# Substitutions in an antibody Fv modelled against a DUF982 protein

The target is a DUF982 domain-containing protein from Pararhizobium, and the sequence used may cover only one domain of it. Its binding site combines a helical surface, where arginines lie among hydrophobic side chains, with a loop near the C-terminus. The complexes described here are computer models, and the binding outcomes are predicted from them, not measured.

Target sequence: MPQIHWQKPVKVASHEGEEHIIPGPAEALRSLDRWIRREGCFYERAKDRCHAALELGQPPEDARRAFIVAALDMDVPCARRRL

Starting Fv: VH: EVQLVQSGAEVKKPGASVKVSCKASGYTFTQALMYWVRQAPGQGLEWIGEIITGEGDANFNEKFKSRATLTVDTSTSTAYLELSSLRSEDTAVYYCARFQGEYYWGQGTLVTVSS VL: DIQMTQSPSSLSASVGDRVTITCKASQNINKIVAWFQQKPGKAPKGLIRSASTLESGVPSRFSGSGSGTDFTLTISSLQPEDFATYYCQQLGITSITFGQGTKVEIK

A model of the two together, with the target as the first chain:
Amino acid sequence: MPQIHWQKPVKVASHEGEEHIIPGPAEALRSLDRWIRREGCFYERAKDRCHAALELGQPPEDARRAFIVAALDMDVPCARRRL
Amino acid sequence: EVQLVQSGAEVKKPGASVKVSCKASGYTFTQALMYWVRQAPGQGLEWIGEIITGEGDANFNEKFKSRATLTVDTSTSTAYLELSSLRSEDTAVYYCARFQGEYYWGQGTLVTVSS
Amino acid sequence: DIQMTQSPSSLSASVGDRVTITCKASQNINKIVAWFQQKPGKAPKGLIRSASTLESGVPSRFSGSGSGTDFTLTISSLQPEDFATYYCQQLGITSITFGQGTKVEIK
């Protein structure tokens, strides 16, 4: 199955300050499942857009922006730099 | 106590450029989006664009894409909207806003374009 | 682009009336809708986010409902300070769209 990656990966910080590289929707779904707060309409939109990118051929860059917005809504440090 | 404080009113001639500033306080500036919206006299609200302040990635209303530039200065927690090739139709109050958690609006900056 | 159509464009009501303002999206936007109040000469003020969540300090007479395409702002008992223009907003991934506004006048 081909990997779906974003043009620019998203960096998020763990609770311990460790960097995690989120290169695409599949990795974003795994990150979303590990967040302390897993609720709200932006959280659900990020999950929906990641699934849509993986399963329905929807634009993966929409999933990226939805993931960033969800992280920012939940005060998860992200998107400081690119690889 | 989130605050968004904008630069003062501007008067411009057609064809000029304007740069409106929005200084943010009360939150982590680089972990947010900053939205820009305008309102012409007697009219409704019109989205111009937004910028992910920590990443510098901007997204624009197609109407403004060729004339608008969004930038940030993270050292001063300030966002900027620059609009070029001004016309009389660009006369409006320009707002910065944060739509993340609770919604906050800047006080607005009146830009008047007249010959 | 997602269009947000508000109805009515204006209304007159008496203090104590129930006021209902509707907003229709041109496509499904789930619950990612906000409502703003704006008084003359002032910046907009947030009332409702995510279709039904009240902003801090907003009186409980304001409520929001809806999902998908049809959204409603309700003022259960109109007060004199509620004279204003009300806007709905969708906060999309690639665009933000406002309704054209509803002017509420107190008789």

Numbering runs sequentially along each chain. Binder residues are labelled VH or VL, and unlabelled residues belong to the target. Initially, acidic residues of CDR-H2 pair with Arg64 and Arg65, VH Leu33 lies against Val69 and Leu72, and the VL loops cover Phe42 and Arg45. Each step makes one substitution in the parent, the best design up to that point, and is judged against it.

## 1. VL G92D

VL G92D is predicted to impair binding. In the parent, this CDR-L3 glycine only grazes Arg45. An aspartate might pair with that arginine, but the variant cannot be placed reliably on the target, so contacts offer no explanation. The loop may need glycine's small size or backbone freedom.

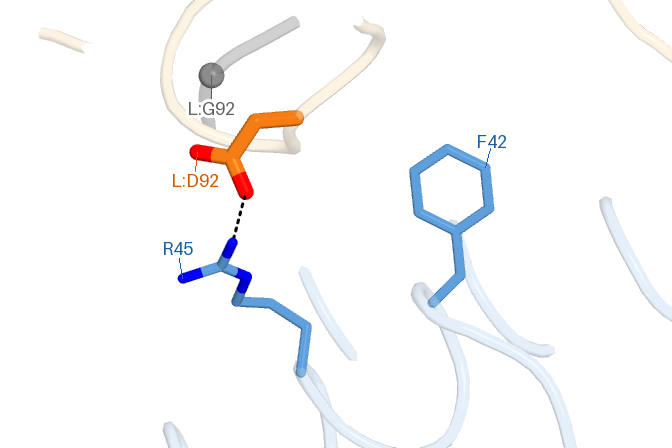
VL G92D near Phe42 and Arg45, with the old side chain in gray, the new one in orange and target residues in blue. In every panel, a dashed line is a polar contact in that particular model; the text counts only contacts that most of the models share.

## 2. VH Q31L

VH Q31L leaves predicted affinity about the same. The CDR-H1 glutamine rests on Pro77 and hydrogen-bonds to the Cys78 backbone, whereas leucine has no polar side-chain group and merely brushes Leu72. The glutamine's contacts therefore seem dispensable, but with no gain the parent is kept.

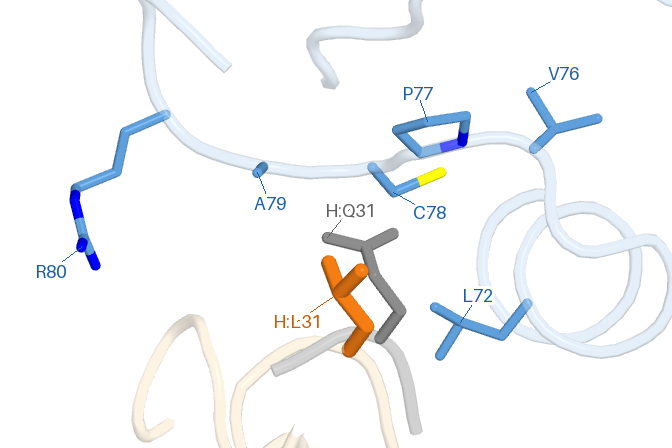
VH Q31L beside Leu72, Pro77 and Cys78.

## 3. VL L91S

Predicted affinity decreases sharply with VL L91S. The CDR-L3 leucine packs against Phe42 while its backbone hydrogen-bonds to Arg45. No dependable binding mode emerges with serine, which is probably too short to cover the aromatic ring.

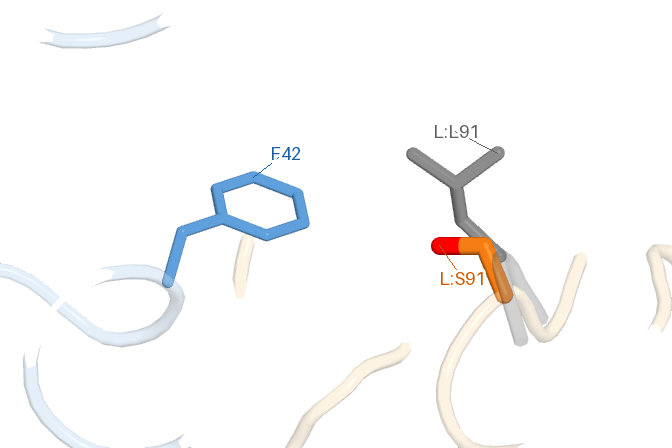
VL L91S near Phe42, with the variant superimposed on the parent's pose.

## 4. VH L33M

VH L33M is predicted to be very harmful. Leucine at this CDR-H1 position meets the hydrophobic pair Val69 and Leu72, and the methionine variant has no well-defined pose. Both residues are nonpolar, so the patch may prefer a compact, branched side chain to a longer, flexible one.

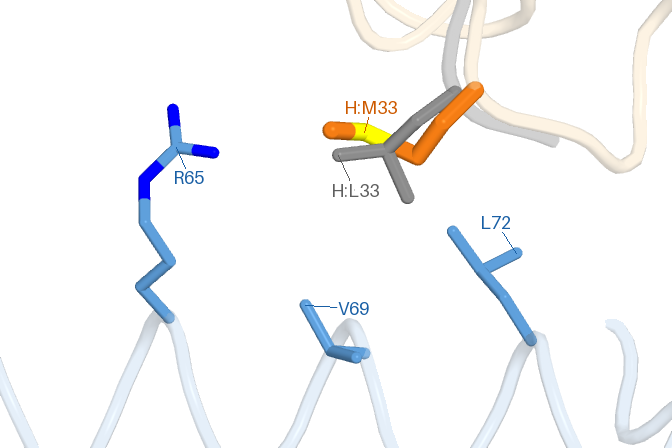
VH L33M overlaid on the parent's pose, beside Arg65, Val69 and Leu72.

## 5. VH G54M

With VH G54M, predicted affinity decreases steeply. The CDR-H2 glycine makes only glancing contact with Arg80, and the variant's placement is uncertain. So light a contact does not explain the loss, but methionine may crowd the target's C-terminal segment or distort the antibody loop.

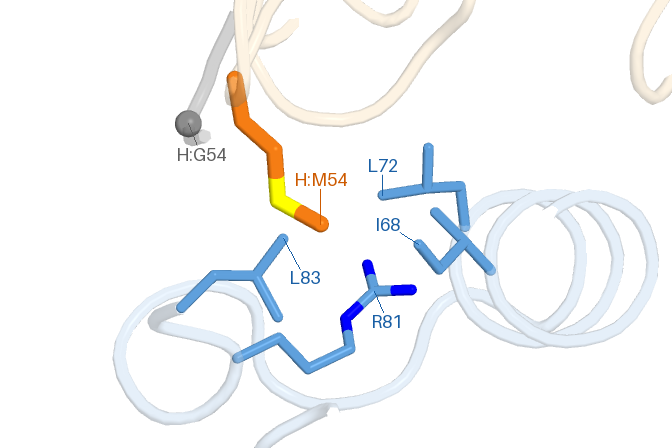
VH G54M near Ile68, Leu72, Arg81 and Leu83.

## 6. VH D57Q

VH D57Q is predicted to impair binding severely. This CDR-H2 aspartate forms a salt bridge with Arg65, and the glutamine variant yields no trustworthy complex. Glutamine is both neutral and longer, and this step alone cannot separate the effects of charge and size.

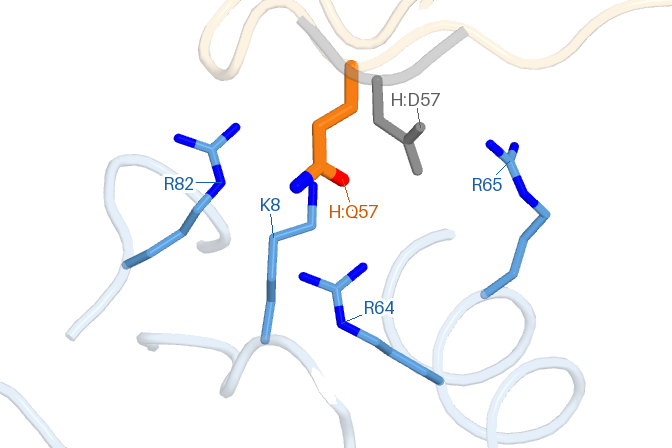
VH D57Q placed on the parent's pose, among Lys8, Arg64, Arg65 and Arg82.

## 7. VH D57W

A large decrease in predicted affinity follows VH D57W. Tryptophan removes the carboxylate that pairs with Arg65, and again the pose is unresolved. Although an indole can stack against arginine, its bulk may be hard to accommodate here.

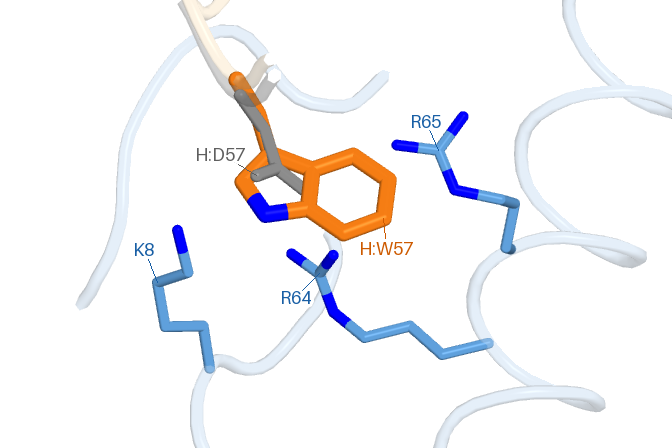
VH D57W superimposed on the parent's pose, near Lys8, Arg64 and Arg65.

## 8. VL L91Y

VL L91Y is predicted to be harmful, though less so than serine at this position. The variant does not settle into a reliable pose, so no aromatic contact can be shown to replace leucine's packing on Phe42. A rigid ring may fit this space less well than an aliphatic chain.

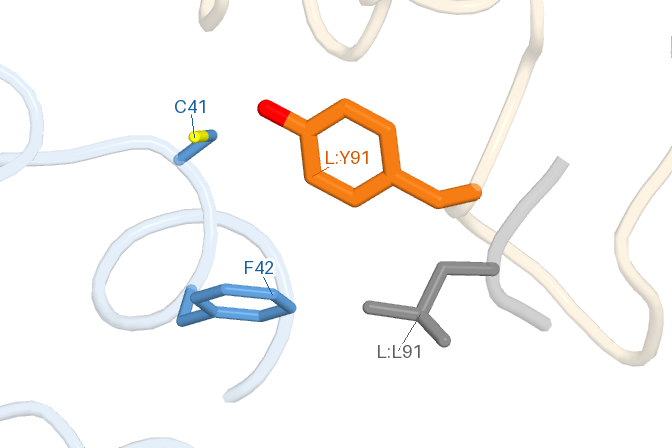
VL L91Y next to Cys41 and Phe42.

## 9. VH D57S

VH D57S is predicted to be harmless, but brings no advantage and is not retained. Serine gives up the salt bridge and only skims Arg65. The charge thus appears optional in this parent, which suggests that the losses with glutamine and tryptophan owe more to their size.

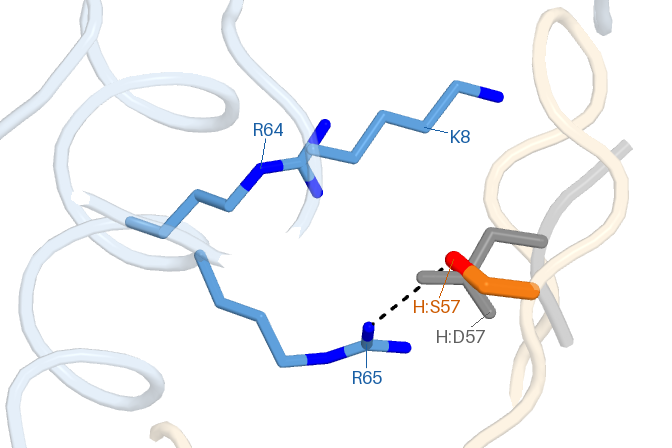
VH D57S with Lys8, Arg64 and Arg65.

## 10. VH G101K

Predicted affinity increases with VH G101K. The CDR-H3 glycine has only marginal contact with Asp73, whereas lysine packs against Asp73 and Asp75 and forms a salt bridge with the latter. A long, positively charged side chain plausibly suits this acidic patch in an otherwise largely basic site. The variant becomes the new parent.

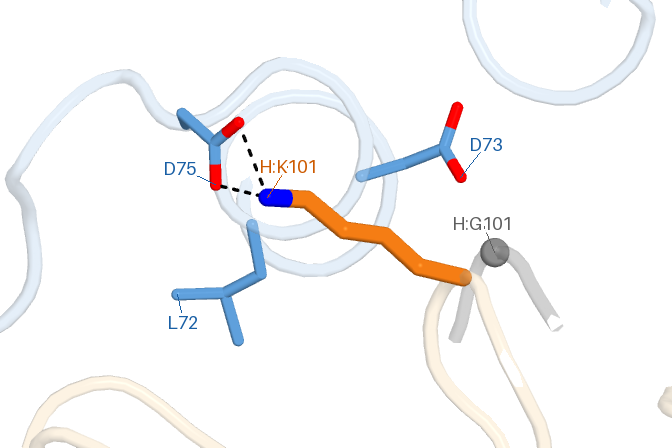
VH G101K beside Leu72, Asp73 and Asp75.

## 11. VH D57Q on the new parent

Made alongside VH Lys101, VH D57Q is again predicted to impair binding greatly. In this parent the aspartate packs against Lys8 and forms its salt bridge there, instead of with Arg65. The glutamine variant once more lacks a credible pose, so the added lysine does not offset what may be a poor fit of the longer side chain.

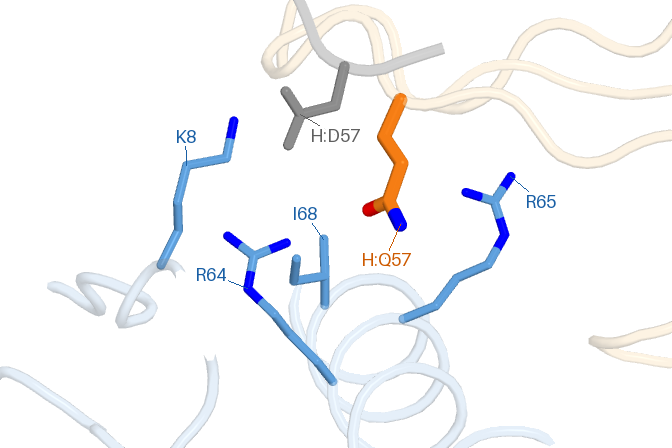
VH D57Q near Lys8, Arg64, Arg65 and Ile68.

## 12. VL S50R

VL S50R causes predicted affinity to decrease substantially. The small CDR-L2 serine lightly touches Cys41 and Phe42, and with arginine the arrangement of the complex is uncertain. There may be too little room for a large, charged group beside these nonpolar residues.

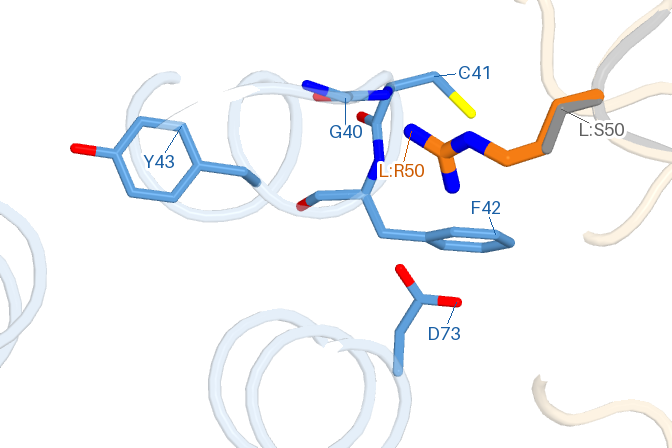
VL S50R overlaid on the parent's pose, near Cys41, Phe42, Tyr43 and Asp73.

## 13. VL L91E

VL L91E is predicted to impair binding. Glutamate packs against Arg45 and forms a salt bridge with it, but leucine's contact with Phe42 and the backbone hydrogen bond are lost, and the pose shifts.

In the new position, VH Asn59 meets Arg65, VL Ser50 packs on Cys41, and the VL Gly92 backbone hydrogen-bonds to Arg49. Meanwhile, VL Ile32 leaves Phe42, VL Ile93 leaves Arg45, and VH Gln31 loses its bond to Cys78. The new ion pair apparently does not repay the disrupted packing, notably around Phe42.

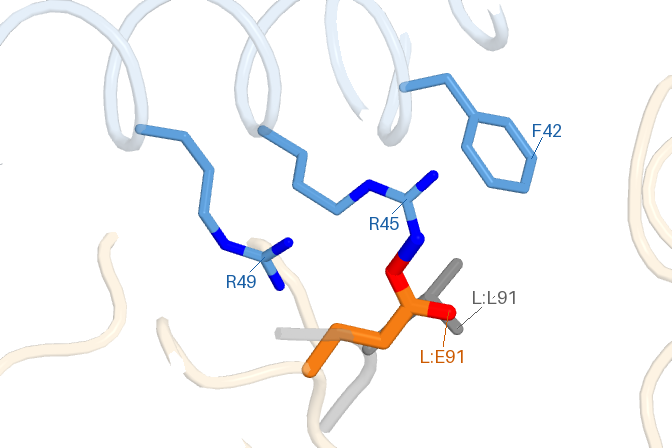
VL L91E with Phe42, Arg45 and Arg49, showing the parent superimposed on the new pose.

## 14. VH E55D

VH E55D is predicted to improve binding. The CDR-H2 glutamate forms a salt bridge with Arg64 and lies against Arg80. Aspartate keeps the bridge and trades the Arg80 contact for packing on Lys8, to which its backbone also hydrogen-bonds. Shortening the side chain while preserving its charge may seat the loop more snugly. This variant, which also carries VH Lys101, becomes the parent.

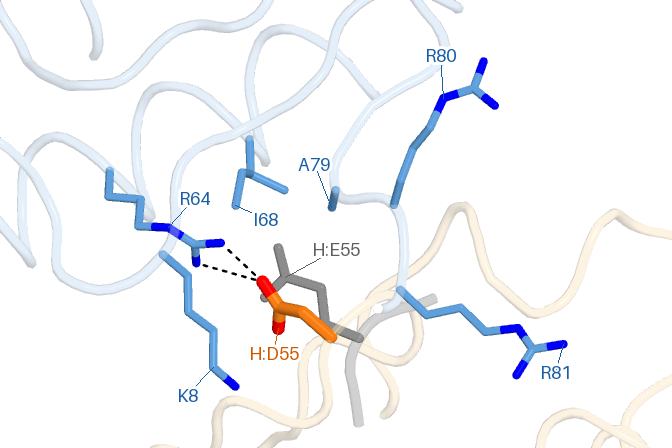
VH E55D among Lys8, Arg64, Ile68 and Arg80.

## 15. VH E50K

VH E50K is predicted to be strongly harmful. The CDR-H2 glutamate forms a salt bridge with Arg65, and the lysine variant gives no convincing pose. Reversing the charge probably turns attraction into repulsion.

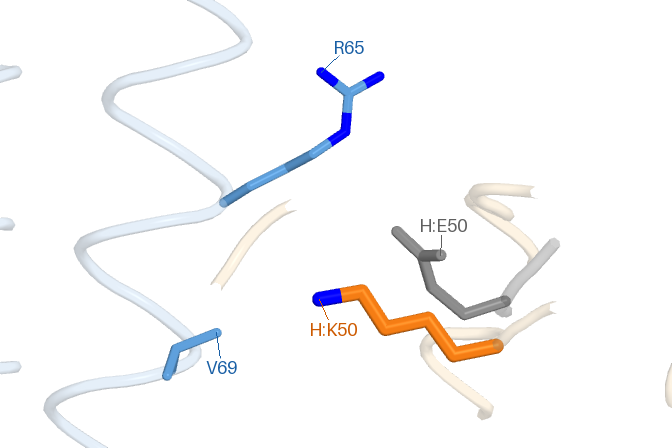
VH E50K near Arg65 and Val69.

## 16. VL L91R

Predicted affinity is essentially unchanged by VL L91R, and the parent stands. Arginine preserves both the packing on Phe42 and the backbone hydrogen bond to Arg45, although VL Ile93 loses contact with Arg65. Its long aliphatic stem can presumably stand in for leucine in a way that serine, tyrosine and glutamate cannot.

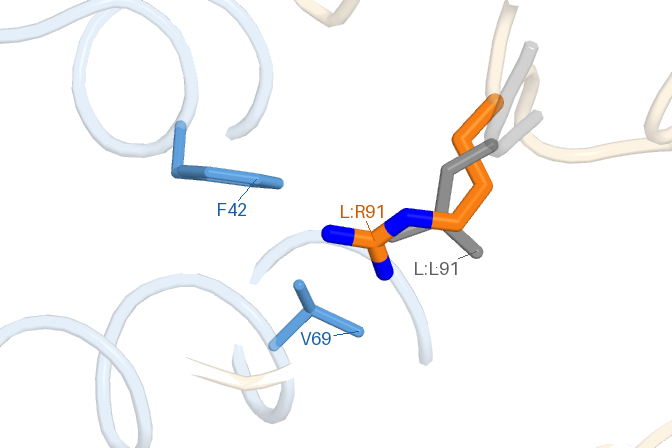
VL L91R beside Phe42 and Val69.

## The best design and the target's preferences

The best design comes from step 14 and carries VH G101K and VH E55D. It is predicted to bind far better than the starting Fv, although its modelled interface is only moderately certain.

Final Fv: VH: EVQLVQSGAEVKKPGASVKVSCKASGYTFTQALMYWVRQAPGQGLEWIGEIITGDGDANFNEKFKSRATLTVDTSTSTAYLELSSLRSEDTAVYYCARFQKEYYWGQGTLVTVSS VL: DIQMTQSPSSLSASVGDRVTITCKASQNINKIVAWFQQKPGKAPKGLIRSASTLESGVPSRFSGSGSGTDFTLTISSLQPEDFATYYCQQLGITSITFGQGTKVEIK

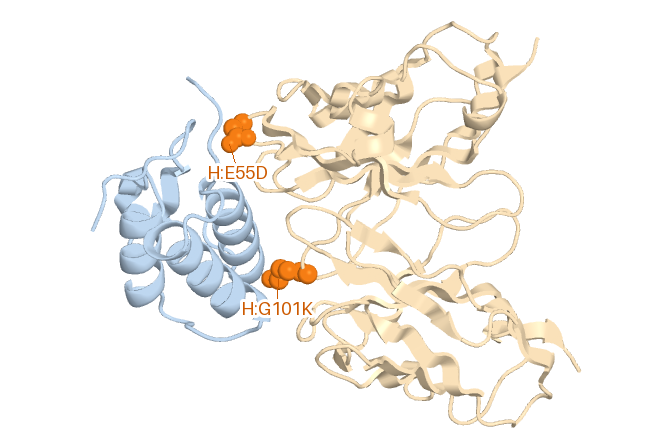
The final complex, with the target in pale blue, the binder in pale orange and the side chains that differ from the start as orange spheres.

The predictions favor charges matched to each part of the site: glutamate at VH 50 for Arg65, a short aspartate at VH 55 for Arg64 and Lys8, and lysine at VH 101 for Asp75. At VH 57, a small residue seems to matter more than an acidic one.

They also favor aliphatic packing, with leucine at VH 33 against Val69 and leucine or arginine at VL 91 against Phe42. VL Ile32 and VL Ile93 extend the contact across the helices, and VH Gln100 rests on Leu72, although these positions remain untested. VH 31 accepts glutamine or leucine.

The predictions argue against enlarging VH Gly54, whose backbone hydrogen-bonds to that of Arg81 in the final model, or VH Asp57, VL Ser50 and VL Gly92. They likewise disfavor methionine at VH 33, a positive charge at VH 50, and a salt bridge gained at the expense of packing on Phe42.